Biochemist: The site on this target, the PTS glucose transporter subunit IIA from Psychrosphaera, mixes greasy side chains with charged groups and backbone that needs hydrogen-bond partners. How does a 90-residue helical minibinder cover the one while satisfying the other?

The target sequence is: MIGQSSKIEFKQGSTVTGVQIPAPISGKVSRISCPLVNQLGCGVSITPTTSQVTAPFNAHVIAIDISIGQIVLQAKNKLKLAIQLPFEYKQNLGLGIKILVKLGQAVTLDQPLMELNLYKMSHNSTPTHLYIFWLNAQTIKRIVVPRTHVEHGADPLFTLVTE

The starting binder is: MTKEEIEKELYQELQKEAEKLKEEVKKEGKVDMKKLEEVAKKILEKLDKLYEKYPEELKKEFEEAAEEIRESILRQLYRLLFKYGKDLKN

Structure prediction before any mutation:
């Protein structure tokens, strides 16, 4: 199965058993609105209420693409998580974000990855959301999104069901 | 065949669609989301068809290679969206 978006379920209040992935930033959780990103991966859009994106698990930074505002983390189990700015941000790259890590760097849970300037993002009519999505979910049976709002340090963003 | 050999074949087969689009987009100076979505779907469908043709004993290597190629090609398409894409409100 090459396409991935059909594996995600938005189930408020779900208690499904699986691997919980902490929220890397606080905010409102919604479906990804970009069709290309939905074909590239499987995940969510977050409208952030805090300014710092952190690592949701121990990983290596395997890609940084400043030209599209992307960081990709790979966990030890080979799962890849992308953190991506919406394409409408194209005219504001470098004005409202700071990348805090380097390609190849090992990062640990809660380590800062990216700093957002929410004031500049909203003031310049730049979309105030970001995409957080899995690039290689073929080994995952289902990805459950149990909340419509998450707090970093308190809430899971994903529950990965392997069975 | 090895994963690397499969990757090379998949790149040769699939990169043509991406390059054709890149040339078209550079000429026009813009691209819309529908066009990118169409090309992405075409590439993914082609990967599915190629998967079906591979011998069973190579399908694990194919899936590993296809994962890397899919990510690379689709990232190339996203770069086009970022550089040449129109705002969705327009």
């Amino acid at each position: 199965m090459i396409g991935q978006s059909s594996k995600i379920e938005f189930k408020q209040g779900s208690t499904v058993t699986g691997v919980q992935i902490p929220a890397p930033i606080s905010g409102k959780v919604s479906r990804i609105s970009c069709p290309l990103v939905n074909q590239l991966g499987c995940g969510v859009s977050i409208t952030p209420t805090t300014s710092q994106v952190t690592a949701p698990f121990n990983a290596h930074v395997i890609a940084i693409d400043i030209s599209i505002g992307q960081i990709v983390l790979q966990a030890k189990n080979k799962l890849k998580l992308a953190i991506q700015l919406p394409f409408e941000y194209k005219q504001n790259l470098g004005l409202g974000i700071k990348i805090l890590v380097k390609l190849g760097q090992a990062v640990t849970l809660d380590q800062p990855l990216m700093e957002l300037n929410l004031y500049k993002m909203s003031h310049n009519s730049t979309p105030t959301h970001l995409y957080i999505f899995w690039l290689n979910a073929q080994t995952i049976k289902r990805i459950v999104v149990p909340r419509t709002h998450v707090e970093h340090g308190a809430d899971p963003l994903f529950t990965l069901v392997t069975e | 065949m090895t994963k690397e050999e499969i990757e090379k074949e998949l790149y040769q087969e699939l990169q043509k669609e991406a390059e054709k689009l890149k040339e078209e987009v550079k000429k026009e100076g813009k691209v819309d989301m529908k066009k990118l979505e169409e090309v992405a779907k075409k590439i993914l469908e082609k990967l599915d068809k190629l998967y079906e043709k591979y011998p069973e004993e190579l399908k694990k290597e194919f899936e590993e290679a296809a994962e890397e190629i899919r990510e690379s090609i689709l990232r190339q398409l996203y770069r086009l969206l970022f550089k040449y894409g129109k705002d969705l409100k327009n």

Structural biologist: Mostly with its third helix, helped by the second. Every structure and outcome here comes from computation, with nothing measured. Each trial is compared with the parent sequence, meaning the best design up to that point.

Biochemist: Take glutamine in place of the binder's Lys41, in the second helix, which only grazes target Gln39.

Structural biologist: It is far inferior by the score, and the binder can no longer be placed reliably. So slight a contact doesn't explain that. The starting sequence remains the parent.

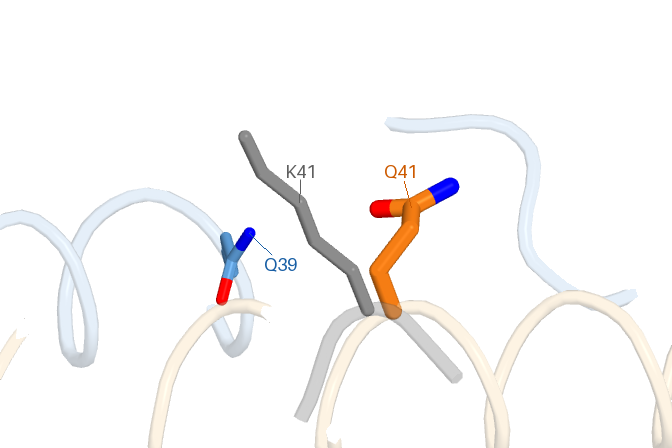
Glutamine in place of binder Lys41 near target Gln39, with the old side chain gray, the new one orange and target residues blue. Throughout, dashed lines are the polar contacts of just the one model drawn; the text counts only contacts that most of the models share.

Biochemist: What about glutamine in place of Arg79 and leucine in place of Phe82, both in the third helix? The arginine forms a salt bridge with target Asp65 and lies against Ile68. The phenylalanine contacts target Ser67, Ile68, Phe87, Lys90 and Leu93.

Structural biologist: The pair is computed to be strongly unfavorable, leaving no dependable model of the complex. Glutamine cannot supply the charge that pairs with Asp65, but either substitution could be responsible. Both are dropped.

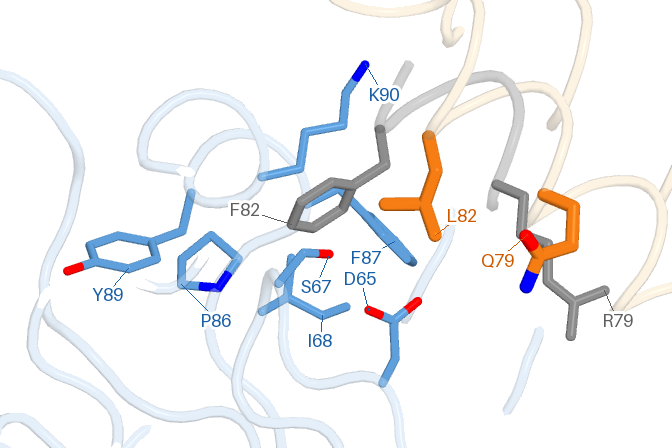
Glutamine in place of binder Arg79 and leucine in place of Phe82, with target Asp65, Ser67, Ile68, Phe87 and Lys90.

Biochemist: And isoleucine in place of the binder's Leu88, a loop residue with no consistent target contact?

Structural biologist: The score is essentially unchanged, so the parent sequence stays. The isoleucine brushes target Glu88. Binder Leu44 and Glu63 reach target Gln39 and Ile2 respectively, while binder Tyr78 leaves target Val37. A similar side chain at the margin probably matters little.

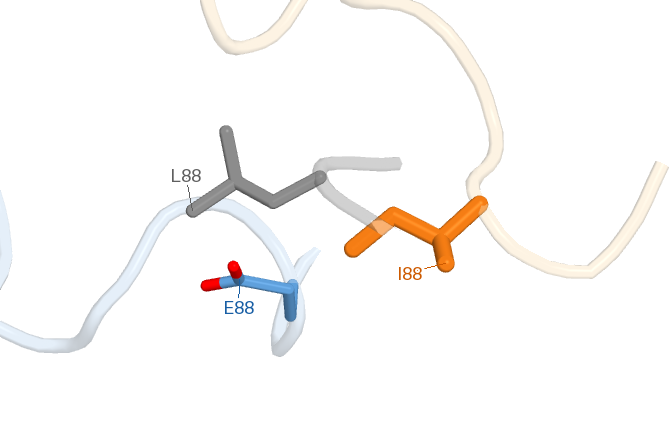
Isoleucine in place of binder Leu88 beside target Glu88, with the old binder superimposed on the new pose.

Biochemist: Consider glutamine in place of Arg70 with proline in place of Leu77, in the third helix. The arginine hydrogen-bonds to the backbone of target Leu40 and Leu135, and the leucine rests on target Leu36.

Structural biologist: This design is much inferior by the score and is set aside. Its position on the target is uncertain. Proline tends to disrupt a helix, and glutamine lacks arginine's reach and charge, but the trial cannot separate those effects.

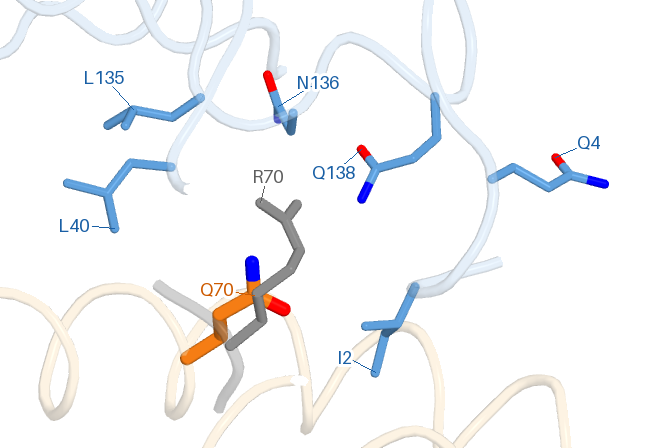
Glutamine in place of binder Arg70, with target Leu40, Leu135, Asn136 and Gln138.

Biochemist: How about methionine in place of Leu81 and glutamine in place of Lys86? The leucine, in the third helix, meets target Phe87, and the lysine, in the following loop, skims target Lys90.

Structural biologist: Together they are computed to be unfavorable and are not kept. Methionine still meets Phe87, while glutamine finds no lasting partner. Binder Leu44 and Leu88 gain contacts, but binder Tyr78 loses its hydrogen bonds to the backbone of target Leu85 and Phe87, and binder Arg79 leaves target Ile68. Those losses may be the cost, whichever substitution causes them.

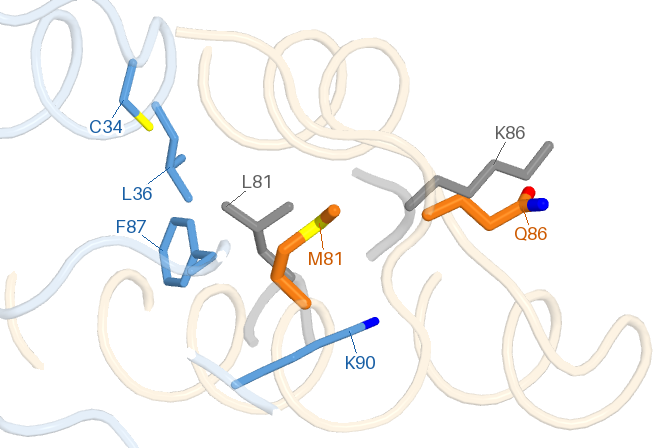
Methionine in place of binder Leu81 and glutamine in place of Lys86, with target Leu36, Phe87 and Lys90.

Biochemist: Suppose valine goes in place of the binder's Leu77, the residue resting on target Leu36.

Structural biologist: That is far inferior by the score, with no trustworthy placement, so leucine stays. Valine is shorter and less suited to a helix. Like the proline trial, this suggests the position needs both hydrophobic reach and a regular helical backbone.

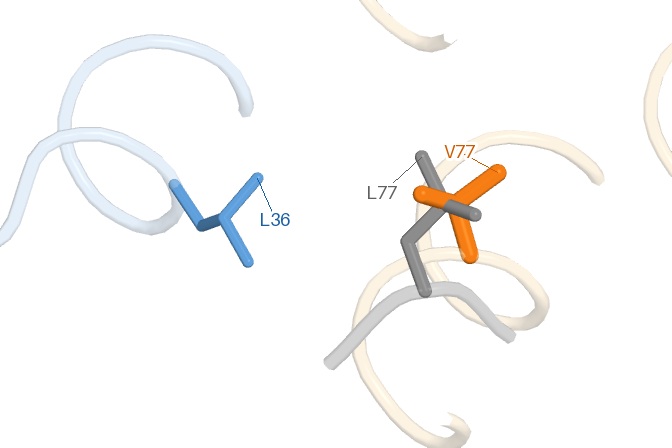
Valine in place of binder Leu77, with target Leu36.

Biochemist: What does glutamate do in place of the binder's Phe82, among target Ser67, Ile68, Phe87, Lys90 and Leu93?

Structural biologist: It is computed to be highly unfavorable and is discarded. The prediction settles on no clear arrangement. Despite Lys90, these surroundings are largely nonpolar, and burying a carboxylate there, near target Asp65, is probably expensive.

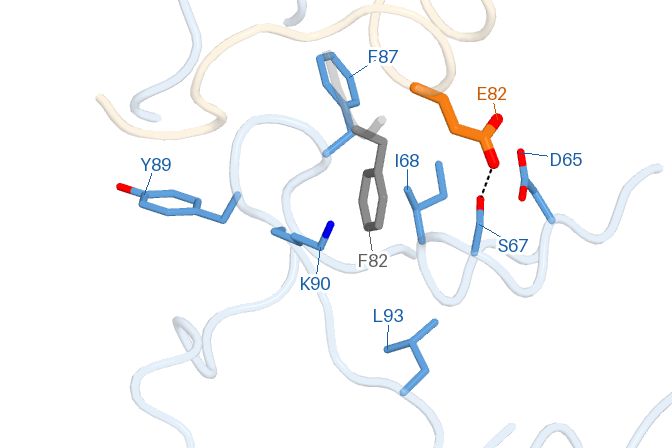
Glutamate in place of binder Phe82, with target Asp65, Ser67, Ile68, Phe87, Lys90 and Leu93.

Biochemist: And isoleucine in place of the binder's Leu36? It sits in the second helix, in faint contact with the target's own Leu36.

Structural biologist: By the score it is greatly inferior, and the docking becomes unreliable. Branching next to the backbone might disturb the binder's helices, but the contact itself offers no explanation. The parent sequence is still the starting one.

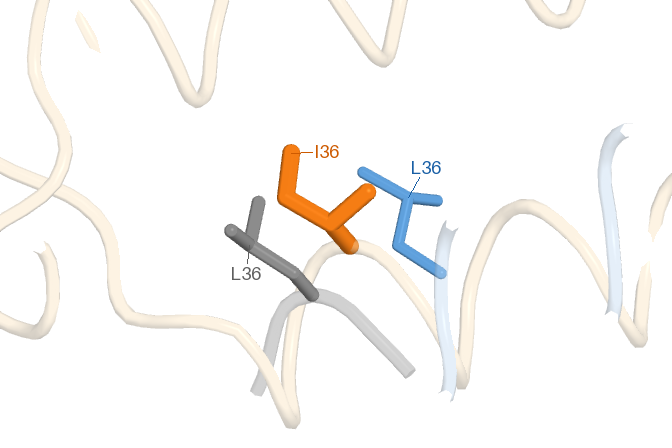
Isoleucine in place of binder Leu36, with target Leu36.

Biochemist: Now take alanine in place of Phe82 with isoleucine in place of Leu88. The phenylalanine has those same neighbors around target Ile68 and Phe87, and the leucine has no regular partner.

Structural biologist: The combination is computed to be favorable and becomes the parent sequence. Alanine contacts only target Lys90, isoleucine grazes target Phe87, and binder Ala66 gains target Ile2. Since the isoleucine alone is neutral, alanine is the likelier source, though the two may cooperate. The ring is evidently dispensable, and a small, uncharged, helix-friendly residue may let the helix settle more comfortably.

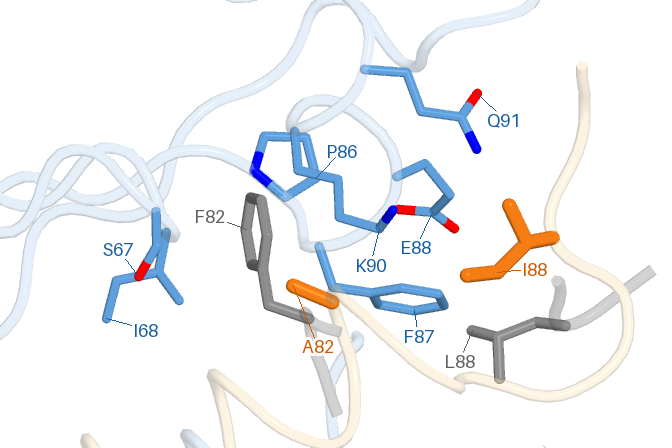
Alanine in place of binder Phe82 and isoleucine in place of Leu88, with target Ser67, Ile68, Phe87, Glu88, Lys90 and Gln91.

Biochemist: What of leucine in place of the binder's Glu7, in the first helix, with no persistent target contact?

Structural biologist: The result is level with the parent sequence, so it isn't adopted. Leucine makes no lasting contact either, which probably explains the indifference. Elsewhere, binder Glu67 gains a hydrogen bond to target Asn136, and binder Ala66 leaves target Ile2.

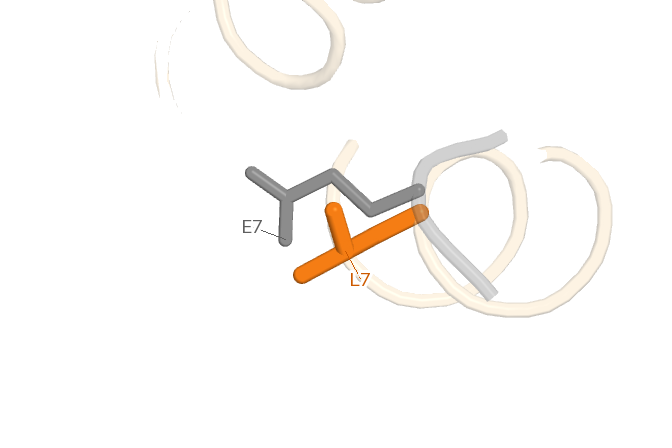
Leucine in place of binder Glu7, with no target residue close enough to be drawn.

Biochemist: Consider isoleucine in place of the binder's Tyr78. This third-helix residue contacts target Leu36, Val37, Ile68, Gln84 and Phe87, and hydrogen-bonds to the backbone of Leu85 and Phe87.

Structural biologist: It is inferior by the score, and tyrosine stays. Isoleucine retains only Ile68 and Phe87. It probably fills too little of the pocket, and its side chain offers the backbone no hydrogen bonds.

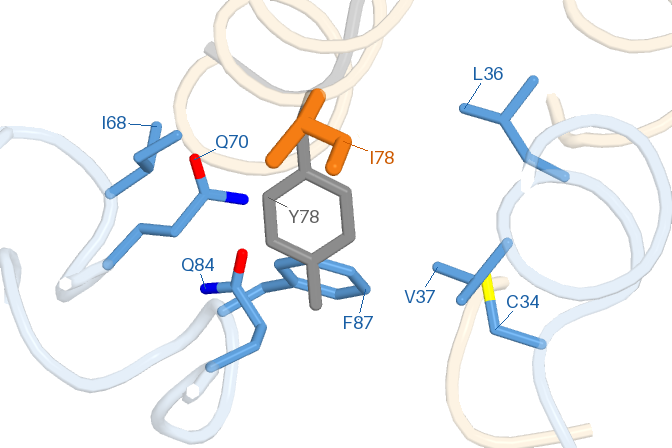
Isoleucine in place of binder Tyr78, with target Leu36, Val37, Ile68, Gln84 and Phe87.

Biochemist: How about phenylalanine in place of Glu71 and leucine in place of Ala82? The glutamate, in the third helix, forms a salt bridge with target Lys80 and touches Leu135. The alanine touches target Lys90.

Structural biologist: These are computed to be very unfavorable, and neither is kept. Phenylalanine holds Leu135 without the salt bridge. Leucine reaches target Ile68 and Phe87, with a backbone hydrogen bond to Lys90. Meanwhile binder Tyr78 loses Ile68 and its bond to target Leu85, and binder Ala66 loses target Ile2. The leucine may crowd the tyrosine, but neither substitution is tested alone.

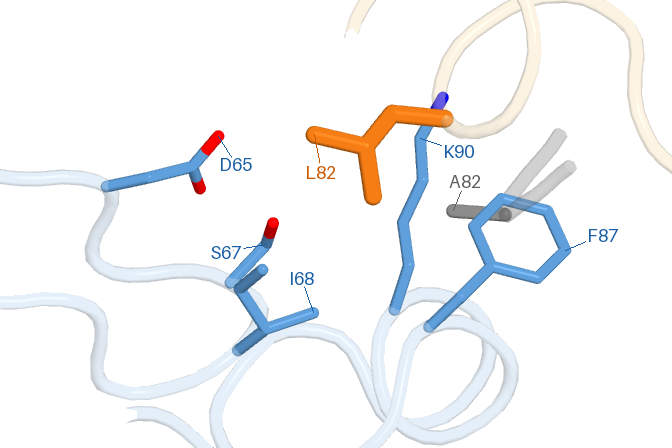
Leucine in place of binder Ala82, with target Ser67, Ile68, Phe87 and Lys90.

Biochemist: And lysine in place of the binder's Glu67, in the third helix? The glutamate lies against target Asn136 and hydrogen-bonds to Gln138.

Structural biologist: That is superior by the score and joins the parent sequence. Lysine lies along Gln138, while binder Glu71 loses target Lys80 and Leu135, so that salt bridge appears dispensable. Lysine might relieve repulsion among the binder's nearby glutamates, but the contacts don't account for the gain.

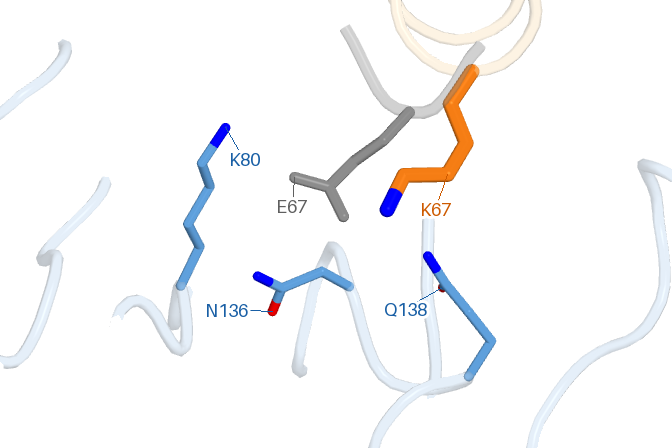
Lysine in place of binder Glu67, with target Lys80, Asn136 and Gln138.

Biochemist: What about phenylalanine in place of the binder's Tyr78, which still sits between target Leu36 and Ile68, bonded to the backbone of Leu85 and Phe87?

Structural biologist: It is computed to be strongly unfavorable and is rejected. The ring contacts target Leu36, Val37, Leu40 and Ile68, and binder Ala82 gains Ile68, but the backbone hydrogen bonds vanish. Phenylalanine and isoleucine both lack the hydroxyl, which suggests that hydrophobic contact alone is insufficient here.

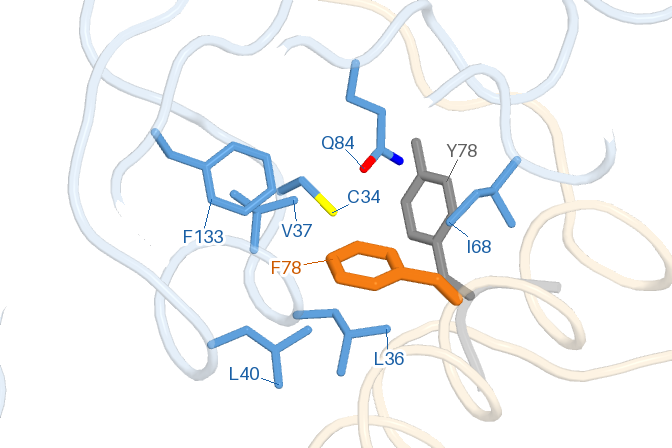
Phenylalanine in place of binder Tyr78, with target Leu36, Val37, Leu40, Ile68 and Gln84.

Biochemist: And leucine in place of the binder's Arg70, which in this parent sequence only brushes target Gly3 and Gln39?

Structural biologist: It is far inferior by the score, with no credible placement, so arginine stays. Those light contacts don't explain the loss. Together with the glutamine trial, it hints that a long, charged side chain matters here.

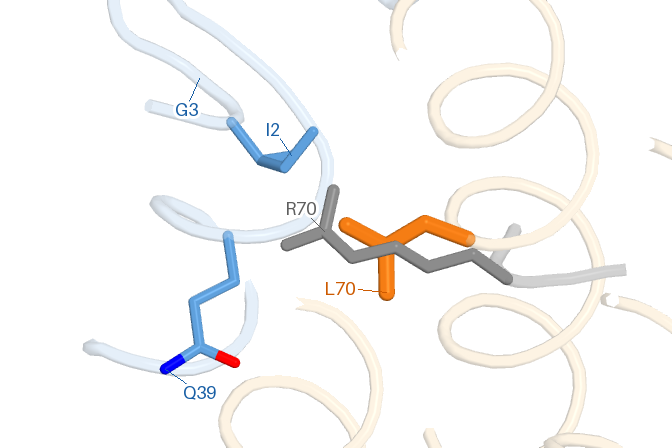
Leucine in place of binder Arg70, with target Ile2, Gly3 and Gln39.

Biochemist: Which design comes out best overall?

Structural biologist: The one carrying Lys67, Ala82 and Ile88. It is far superior to the start by the score, and its interface is predicted with confidence.

Its sequence is: MTKEEIEKELYQELQKEAEKLKEEVKKEGKVDMKKLEEVAKKILEKLDKLYEKYPEELKKEFEEAAKEIRESILRQLYRLLAKYGKDIKN

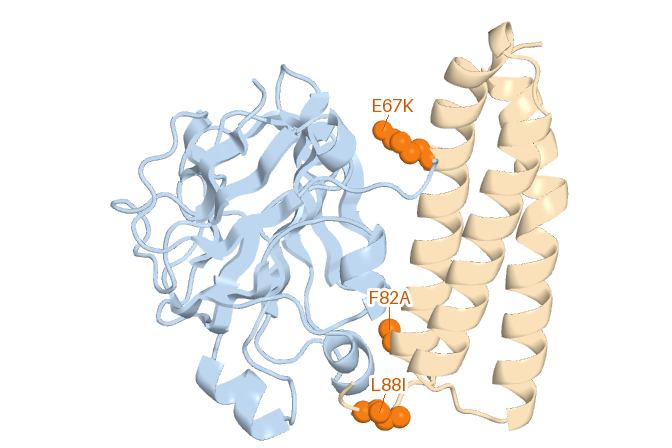
The whole final complex, with the target pale blue, the binder pale orange and side chains that differ from the start as orange spheres.

Biochemist: So what does this target want from a binder?

Structural biologist: The predictions favor tyrosine at binder position 78, its ring among hydrophobic residues and its hydroxyl available to the backbone of target Leu85 and Phe87. Around it, binder leucines 36, 74, 77 and 81 cover target Leu36, Leu40 and Phe87. Binder Arg75 bonds to target Gln70, binder Arg79 pairs with target Asp65, and a largely hydrophobic cluster surrounds target Ile2, though no trial isolates these contributions.

On the binder, the predictions also favor alanine at 82, lysine at 67, and keeping Lys41 and Arg70. They argue against glutamate at 82, valine at 77, isoleucine at 36, and anything that costs Tyr78 its hydrogen bonds.